This site on a bacterial PASTA domain-containing protein poses a mixed chemical problem. A strand alternates acidic and hydrophobic side chains, and next to it a helix and its neighboring loops present aromatic rings, arginines and polar backbone groups. A binder has to cover the greasy parts without leaving buried polar groups short of partners.

Target sequence: MKVTVNKTEIEIFQGATVGDAIRAYYSFHGQRVPSPLPEAEDAYGNRVAHDGALTEGSRLTVNVSFPD

The binder is a 126-residue nanobody (VHH), with this starting sequence: EVQLLESGGGLVQPGGSLRLSCAASGFTSRRDIPSWVRQAPGKGPEWVSGINPRGGRTYYADSVQGRFTISRDNSKNTLYLQMNSLRAEDTAVYYCARLRIRPEGEEDDGSGSASRGQGTLVTVSS

Folding the sequences together gives this model.
């Protein structure tokens, strides 16, 4: 299943959640996954729950700040 | 094509330990996050742990933090999950998986599609 976080494509296991996509994004960038996770929005600007299911082609925007 | 083969599952008592292995031909891409995913009966899959391919930083789900350790042996192309202090709630089929990342503007690296193995069953019961 392919999804997008901040224009980065992530191919992830079926049944993954919004939170899993955010965690993968942080992990790829070598960063500690924050707790709580940052807020995520869908392609229409709606806030989405971290435990919400992903679908093929989901596009998420997450306000991410890496300390570099 | 990437192939993943899990092993090391079995029946273990609560408080026990078990080490899972994943033989893989394809954990060489710096765009992959070698991972363990588990699925308990009647539940959705859970991303248990992963290793950042560029710097080796590890990720663990809160449910296993402090009890499980992910590692890899690059010379053997093998991913491991050391599971300590096992609980009944850890009962699941454990899958070796890779999560694939493609930043904007980068081409597909030709390493194949994301995949997981057939899984190895871990049962924690007295």
């Amino acid at each position: 299943m392919k999804v997008t976080v901040n224009k980065t494509e992530i191919e992830i296991f079926q049944g993954a959640t919004v939170g899993d996509a955010i965690r993968a994004y942080y992990s790829f960038h070598g960063q500690r996954v924050p707790s709580p996770l940052p807020e995520a929005e869908d392609a229409y600007g709606n806030r989405v729950a971290h435990d919400g299911a992903l679908t093929e082609g989901s596009r998420l925007t997450v306000n991410v700040s890496f300390p570099d | 094509e990437v192939q993943l083969l899990e092993s090391g599952g079995g029946l273990v008592q609560p408080g026990g330990s078990l080490r899972l292995s994943c033989a893989a031909s394809g954990f060489t891409s710096r765009r992959d996050i070698p991972s363990w995913v588990r699925q308990a009966p009647g539940k959705g899959p859970e991303w248990v742990s992963g290793i950042n391919p560029r710097g080796g930083r590890t990720y663990y789900a809160d449910s296993v933090q402090g009890r499980f350790t992910i590692s890899r042996d690059n010379s053997k192309n093998t991913l491991y999950l050391q599971m300590n202090s096992l609980r009944a709630e850890d009962t699941a089929v454990y899958y070796c998986a890779r999560l694939r990342i493609r930043p904007e503007g980068e081409e597909d690296d030709g390493s194949g599609s994301a995949s997981r193995g057939q899984g190895t069953l871990v049962t924690v019961s007295s």

Numbering runs sequentially along each chain and follows no antibody scheme. All structures and changes in binding here come from computation, with nothing measured at the bench.

In the starting model, the binder's CDR3 runs along the target strand at Glu9 to Ile12. CDR1 and CDR2 meet the helix around target Phe28, while framework residues Val37, Pro45 and Trp47 gather around target Phe13. Each trial is made on, and compared with, the best design so far, called the baseline.

## Trial 1: Y59D

Y59D, in CDR2, reduces predicted binding. The binder's tyrosine lies against target Arg23 and Val33, whereas aspartate reaches only Val33. Binder Arg57 picks up target Arg32, but Trp47 loses target Ala24 and Asn52 loses its hydrogen bond to the Phe28 backbone. An acid near an arginine looks attractive, yet no salt bridge appears, and the short side chain probably cannot replace the ring's surface. Tyr59 stays.

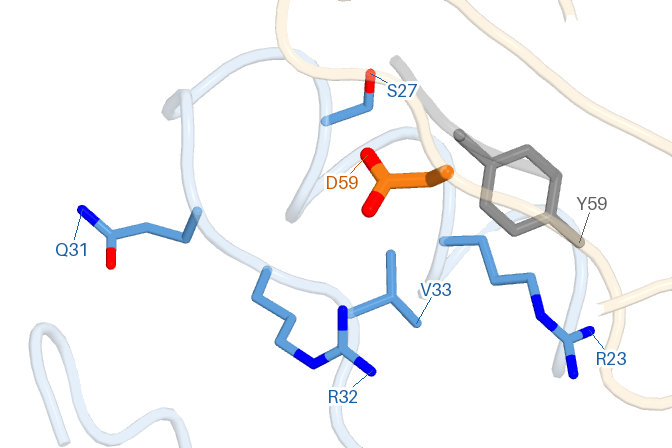
Y59D with target Arg23, Ser27 and Val33, the old side chain in gray, the new one in orange and target residues in blue. The close-ups each come from a single predicted structure, whose polar contacts are dashed; the text goes by what most predictions agree on, which may be fewer bonds.

## Trial 2: R31K+N52L

With R31K+N52L, predicted binding is essentially unchanged. In CDR1, Arg31 only grazes target Phe28, and lysine makes no lasting contact. In CDR2, Asn52 hydrogen-bonds to the backbone of target Ser27 and Phe28, which a leucine side chain cannot do, and it rests on Ser27 instead. Binder Pro53 gains contact with Phe28 as Ile33 and Arg54 lose it, and Ile33 also leaves Ser27. The new packing may offset the losses, but neither mutation is kept.

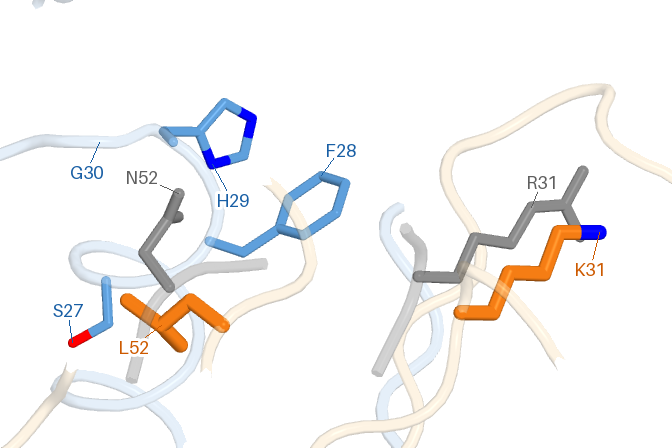
R31K+N52L, shown with target Ser27, Phe28, His29 and Gly30.

## Trial 3: I101F+P103N

The CDR3 pair I101F+P103N leaves predicted affinity about where it was. Binder Ile101 touches target Ile10 and Phe28, and the larger phenylalanine adds Thr8 and Ala24. Position 103 trades proline's contact with Phe28 for a hydrogen bond to Thr8, and binder Glu104 gains a backbone hydrogen bond with target Lys7. More contacts do not necessarily make a better interface, and the baseline stands.

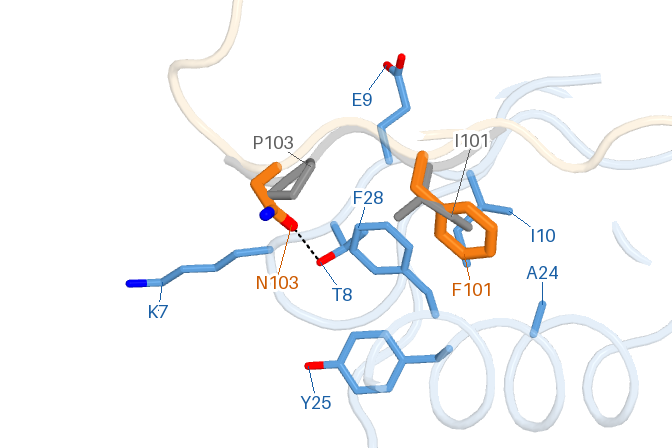
I101F+P103N among target residues including Thr8, Ile10, Ala24 and Phe28.

## Trial 4: S113N

S113N is neither favored nor disfavored by the calculation. This CDR3 position only brushes target Glu11, as serine or as asparagine. Exchanging small polar groups at the rim presumably changes little, and Ser113 is retained.

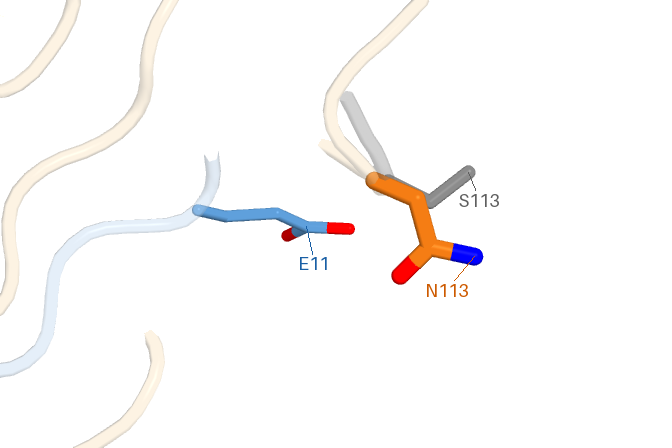
S113N beside target Glu11.

## Trial 5: R54N

Predicted binding holds steady with R54N in CDR2. The binder's long arginine leans on target Phe28, while asparagine hardly reaches it. That contact appears to contribute little, but removing it brings no benefit, so the mutation is dropped.

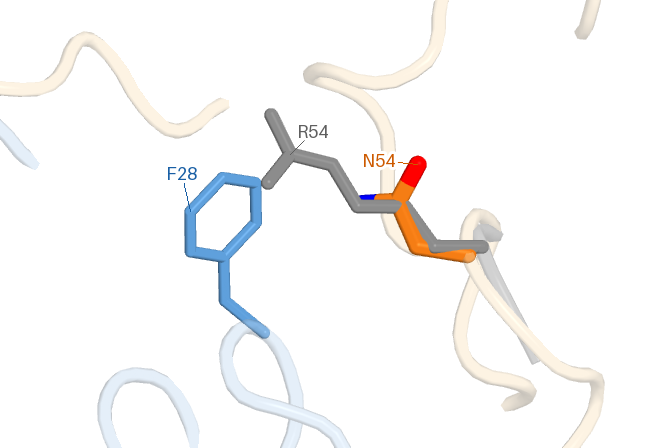
R54N beside target Phe28.

## Trial 6: A114K

A114K, late in CDR3, makes no appreciable difference to predicted affinity. Binder Ala114 sits against target Glu11 and hydrogen-bonds to it through its backbone. Lysine could in principle pair with that acid, but it holds no stable contact with the target. The contacts do not explain why this loss is tolerated. Alanine remains.

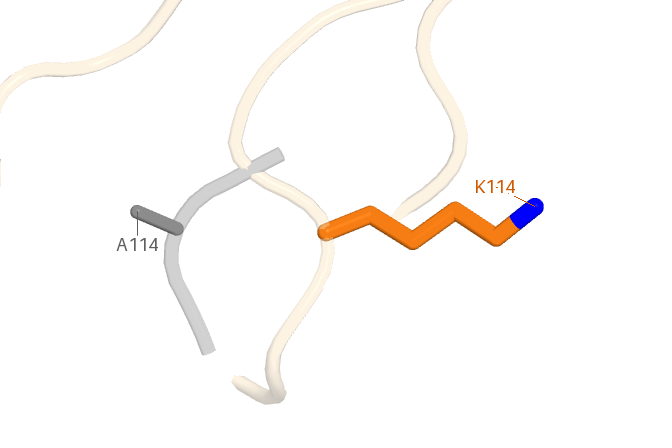
A114K, with the old binder laid onto the new pose and no target residue near enough to draw.

## Trial 7: N52H

After N52H, predicted binding is much the same. Histidine keeps the CDR2 hydrogen bond to the backbone of target Phe28, gives up the one to Ser27, and sets its ring against Phe28 and Gly30. Binder Arg54 meanwhile loses Phe28. This looks like an even exchange of polar contact for packing, and the baseline keeps Asn52.

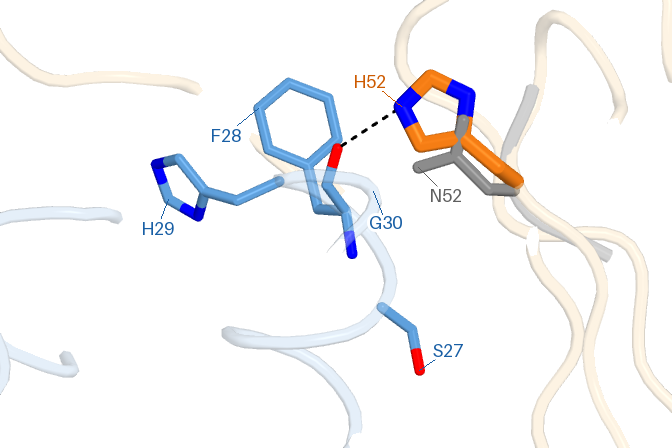
N52H with target Ser27 through Gly30.

## Trial 8: L99Y

L99Y sharply reduces predicted binding. Leu99, at the start of CDR3, makes an aliphatic contact with target Ile12. With tyrosine there is no reliably placed complex, so its contacts cannot be read. A plausible inference is that a longer, rigid ring with a polar tip does not fit this hydrophobic spot. The mutation is rejected.

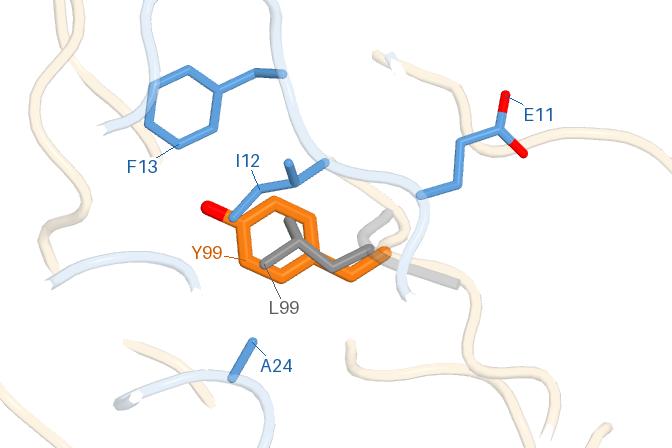
L99Y with target Glu11, Ile12, Phe13 and Ala24.

## Trial 9: E104W

Predicted affinity increases with E104W in CDR3. Both side chains lie against target Lys7, so the partner is the same and the chemistry differs. Glutamate forms no salt bridge there in the model, while an indole offers a broad face to the lysine's methylene groups and possibly a cation-π interaction. That may account for the gain, though the contacts alone do not establish it. E104W enters the baseline.

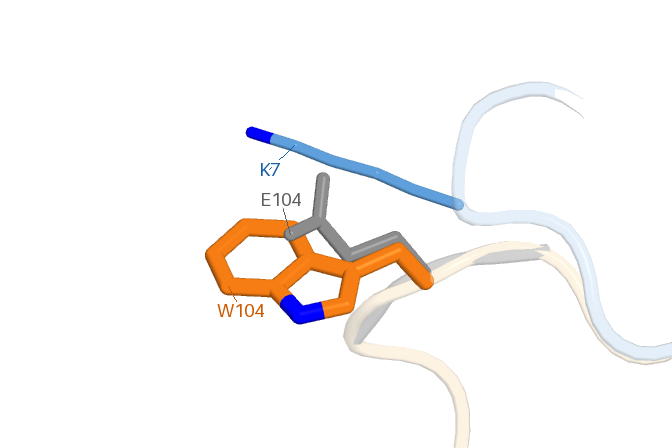
E104W beside target Lys7.

## Trial 10: Y59M+L99R

The modelled interface deteriorates severely with Y59M+L99R. In the baseline, binder Tyr59 contacts target Arg23 and Val33, and Leu99 contacts Ile12. The variant has no trustworthy binding geometry. Placing a charge against Ile12 is a reasonable suspect, given the response to L99Y, but the lost ring at 59 could also contribute. Both mutations are discarded.

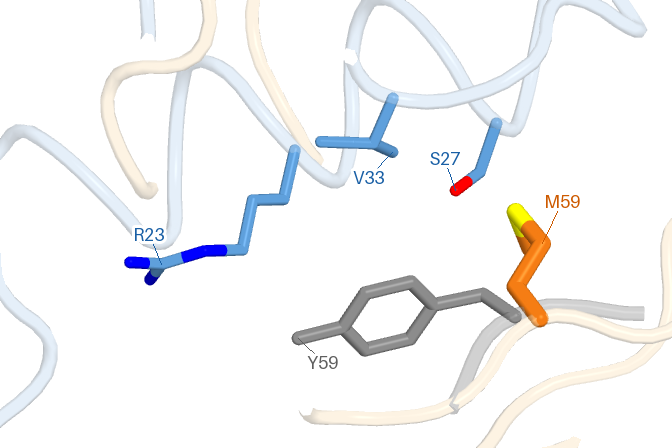
Y59M with target Arg23, Ser27 and Val33, the variant laid onto the earlier design's pose.

## Trial 11: P103R+S113Y

P103R+S113Y is strongly disfavored by the calculation. Binder Pro103 rests on target Phe28, but arginine finds no consistent partner, and Tyr113 skims Glu11 just as serine does. Elsewhere, binder Ile33 loses target Ala24, Trp104 loses Lys7, and Ala114 loses its hydrogen bond to Glu11. Binder Arg102 also comes close to target Lys2, a like charge. This suggests a displaced CDR3, although neither mutation can be blamed alone. The baseline is kept.

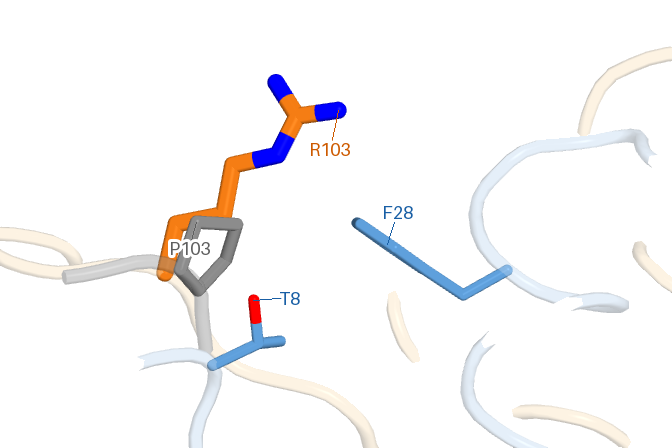
P103R with target Thr8 and Phe28.

## Trial 12: I101A

I101A leaves predicted binding effectively unchanged. Alanine still touches target Phe28 but no longer reaches Ile10. Its binder neighbors Leu99 and Arg100 gain contact with target Phe13 and Glu11 respectively, and Arg57 shifts its packing from target Gly30 to Arg32. Bulk at 101 seems dispensable, perhaps because the surrounding loop adjusts. The mutation is not carried forward.

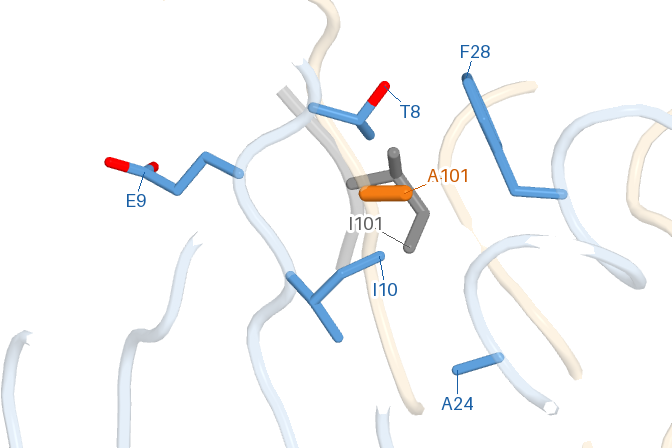
I101A with target Thr8, Glu9, Ile10, Ala24 and Phe28.

## Trial 13: R57Y

Predicted affinity decreases with R57Y in CDR2. Binder Arg57 hydrogen-bonds to the backbone of target Gly30 and lies along Gly30 and Gln31. Tyrosine extends that packing to Ser27 and Arg32 and bonds to the backbone of Gln31 and Val33 instead, while binder Ile33 loses target Ala24. The contacts look richer and do not readily explain the result, though arginine may simply suit the backbone carbonyls at the helix end better. Arg57 stays.

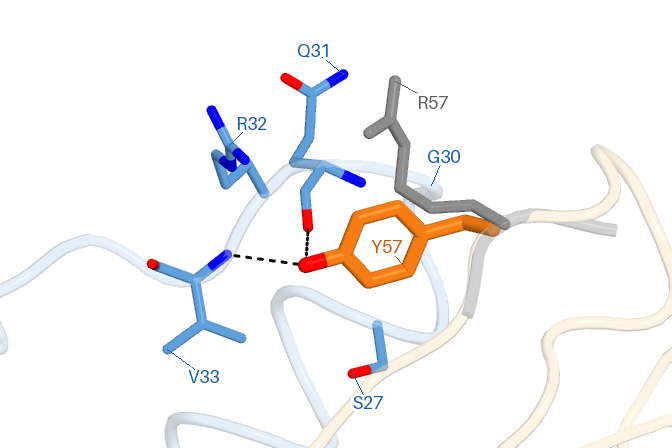
R57Y with target Ser27 and Gly30 through Val33.

## Trial 14: R30L

The calculation is indifferent to R30L. This CDR1 residue makes only glancing contact with target Phe28 in either form. It is probably too peripheral for a hydrophobic side chain to bury useful surface, and the baseline is left alone.

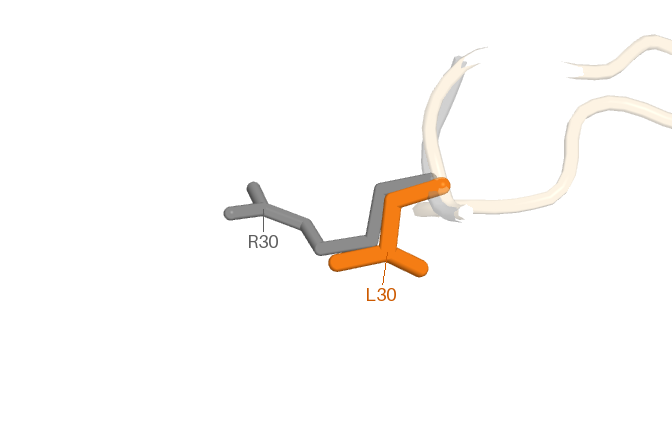
R30L, with no target residue close enough to be drawn.

## Trial 15: R100K

R100K improves predicted binding. Both residues make the same backbone-to-backbone hydrogen bond from CDR3 to target Glu11, and both are positively charged. The slimmer lysine may be easier to accommodate beside the strand, but the contacts reveal no cause. R100K joins E104W in the baseline.

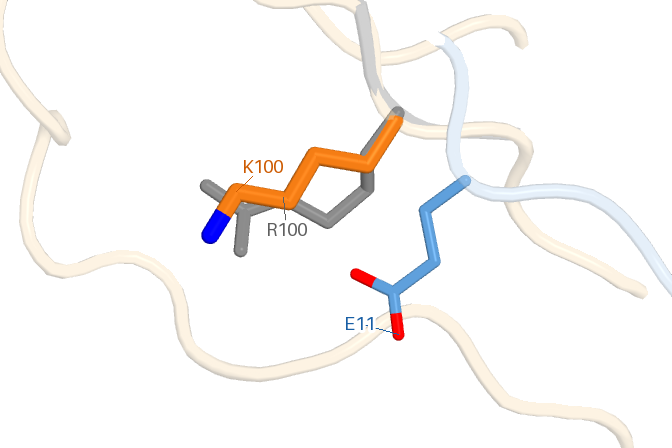
R100K beside target Glu11.

## Trial 16: P53M+I101G

The modelled interface improves with P53M+I101G. Position 53 in CDR2 has no persistent target contact before or after. At 101, isoleucine's packing against target Ile10 and Phe28 gives way to faint contact with Thr8, Glu9, Ile10 and Phe28. Binder Trp47 exchanges target Ala24 for Asp20, Asn52 gains Gly30, Arg57 gains Arg32, and Ile33 loses Ala24 and Ser27. Removing a proline and adding a glycine both free the backbone, which may let the binder settle differently. Their effects cannot be separated, and both go into the baseline.

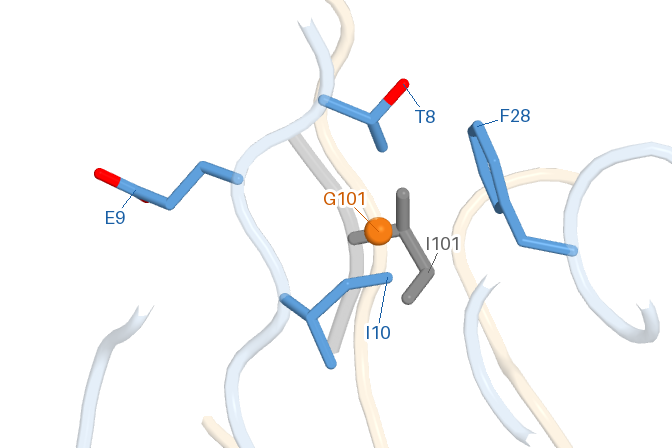
I101G with target Thr8, Glu9, Ile10 and Phe28.

## Trial 17: G55V

G55V has no clear effect on predicted affinity. Binder Gly55 in CDR2 has no regular target partner, and valine only just reaches target Gly30. The added hydrophobic surface seems to go largely unused, so glycine is retained.

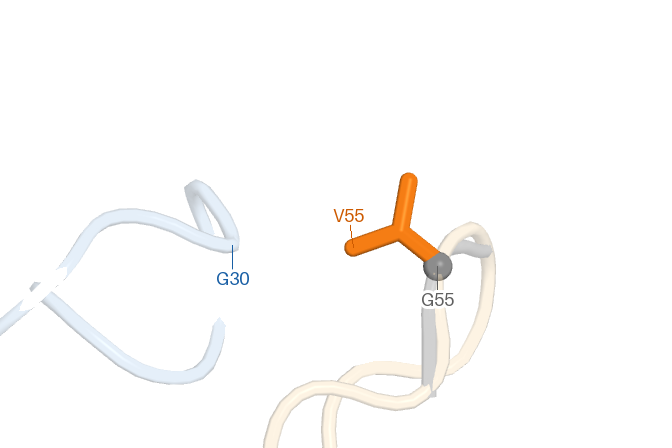
G55V beside target Gly30.

## The resulting design

The best variant in the series carries P53M+R100K+I101G+E104W. Its predicted binding is greatly improved over the start, and its interface is modelled with confidence.

Final sequence: EVQLLESGGGLVQPGGSLRLSCAASGFTSRRDIPSWVRQAPGKGPEWVSGINMRGGRTYYADSVQGRFTISRDNSKNTLYLQMNSLRAEDTAVYYCARLKGRPWGEEDDGSGSASRGQGTLVTVSS

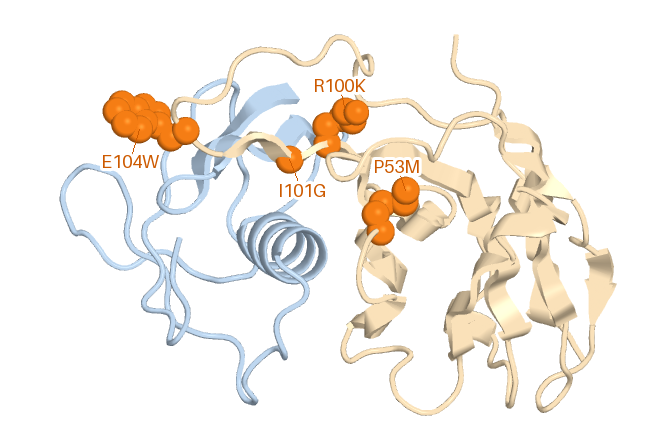
The whole final complex, with the target in pale blue, the binder in pale orange and side chains that differ from the start as orange spheres.

## What this target wants from a binder

The predictions favor a CDR3 that pairs backbone to backbone with the target, through binder Lys100, Arg102 and Trp104 opposite Glu11, Glu9 and Lys7. Arg102 adds a salt bridge to Glu9. Among side chains, the clearest preferences are aliphatic leucine at 99 against target Ile12, lysine over arginine at 100, and tryptophan over glutamate at 104. Position 101 needs no bulk, and glycine there is favored together with Met53.

Around the helix and the following loop, the calculation prefers binder Arg57 to tyrosine and aromatic Tyr59 to aspartate. In the final model, Arg57 hydrogen-bonds to the target backbone at Gly30, and Tyr59 does so at Tyr26 and Gln31. Binder Ile33 and Pro103 cover target Phe28. Framework Val37, Pro45 and Trp47 surround target Phe13, and binder Asp62 pairs with target Arg23, although no trial tests those framework positions.

The predictions argue most strongly against a bulky polar or charged residue at 99 and against the P103R+S113Y combination. They show little to gain from the substitutions tried at binder positions 30, 31, 52, 54, 55 and 114, or from adding contacts for their own sake.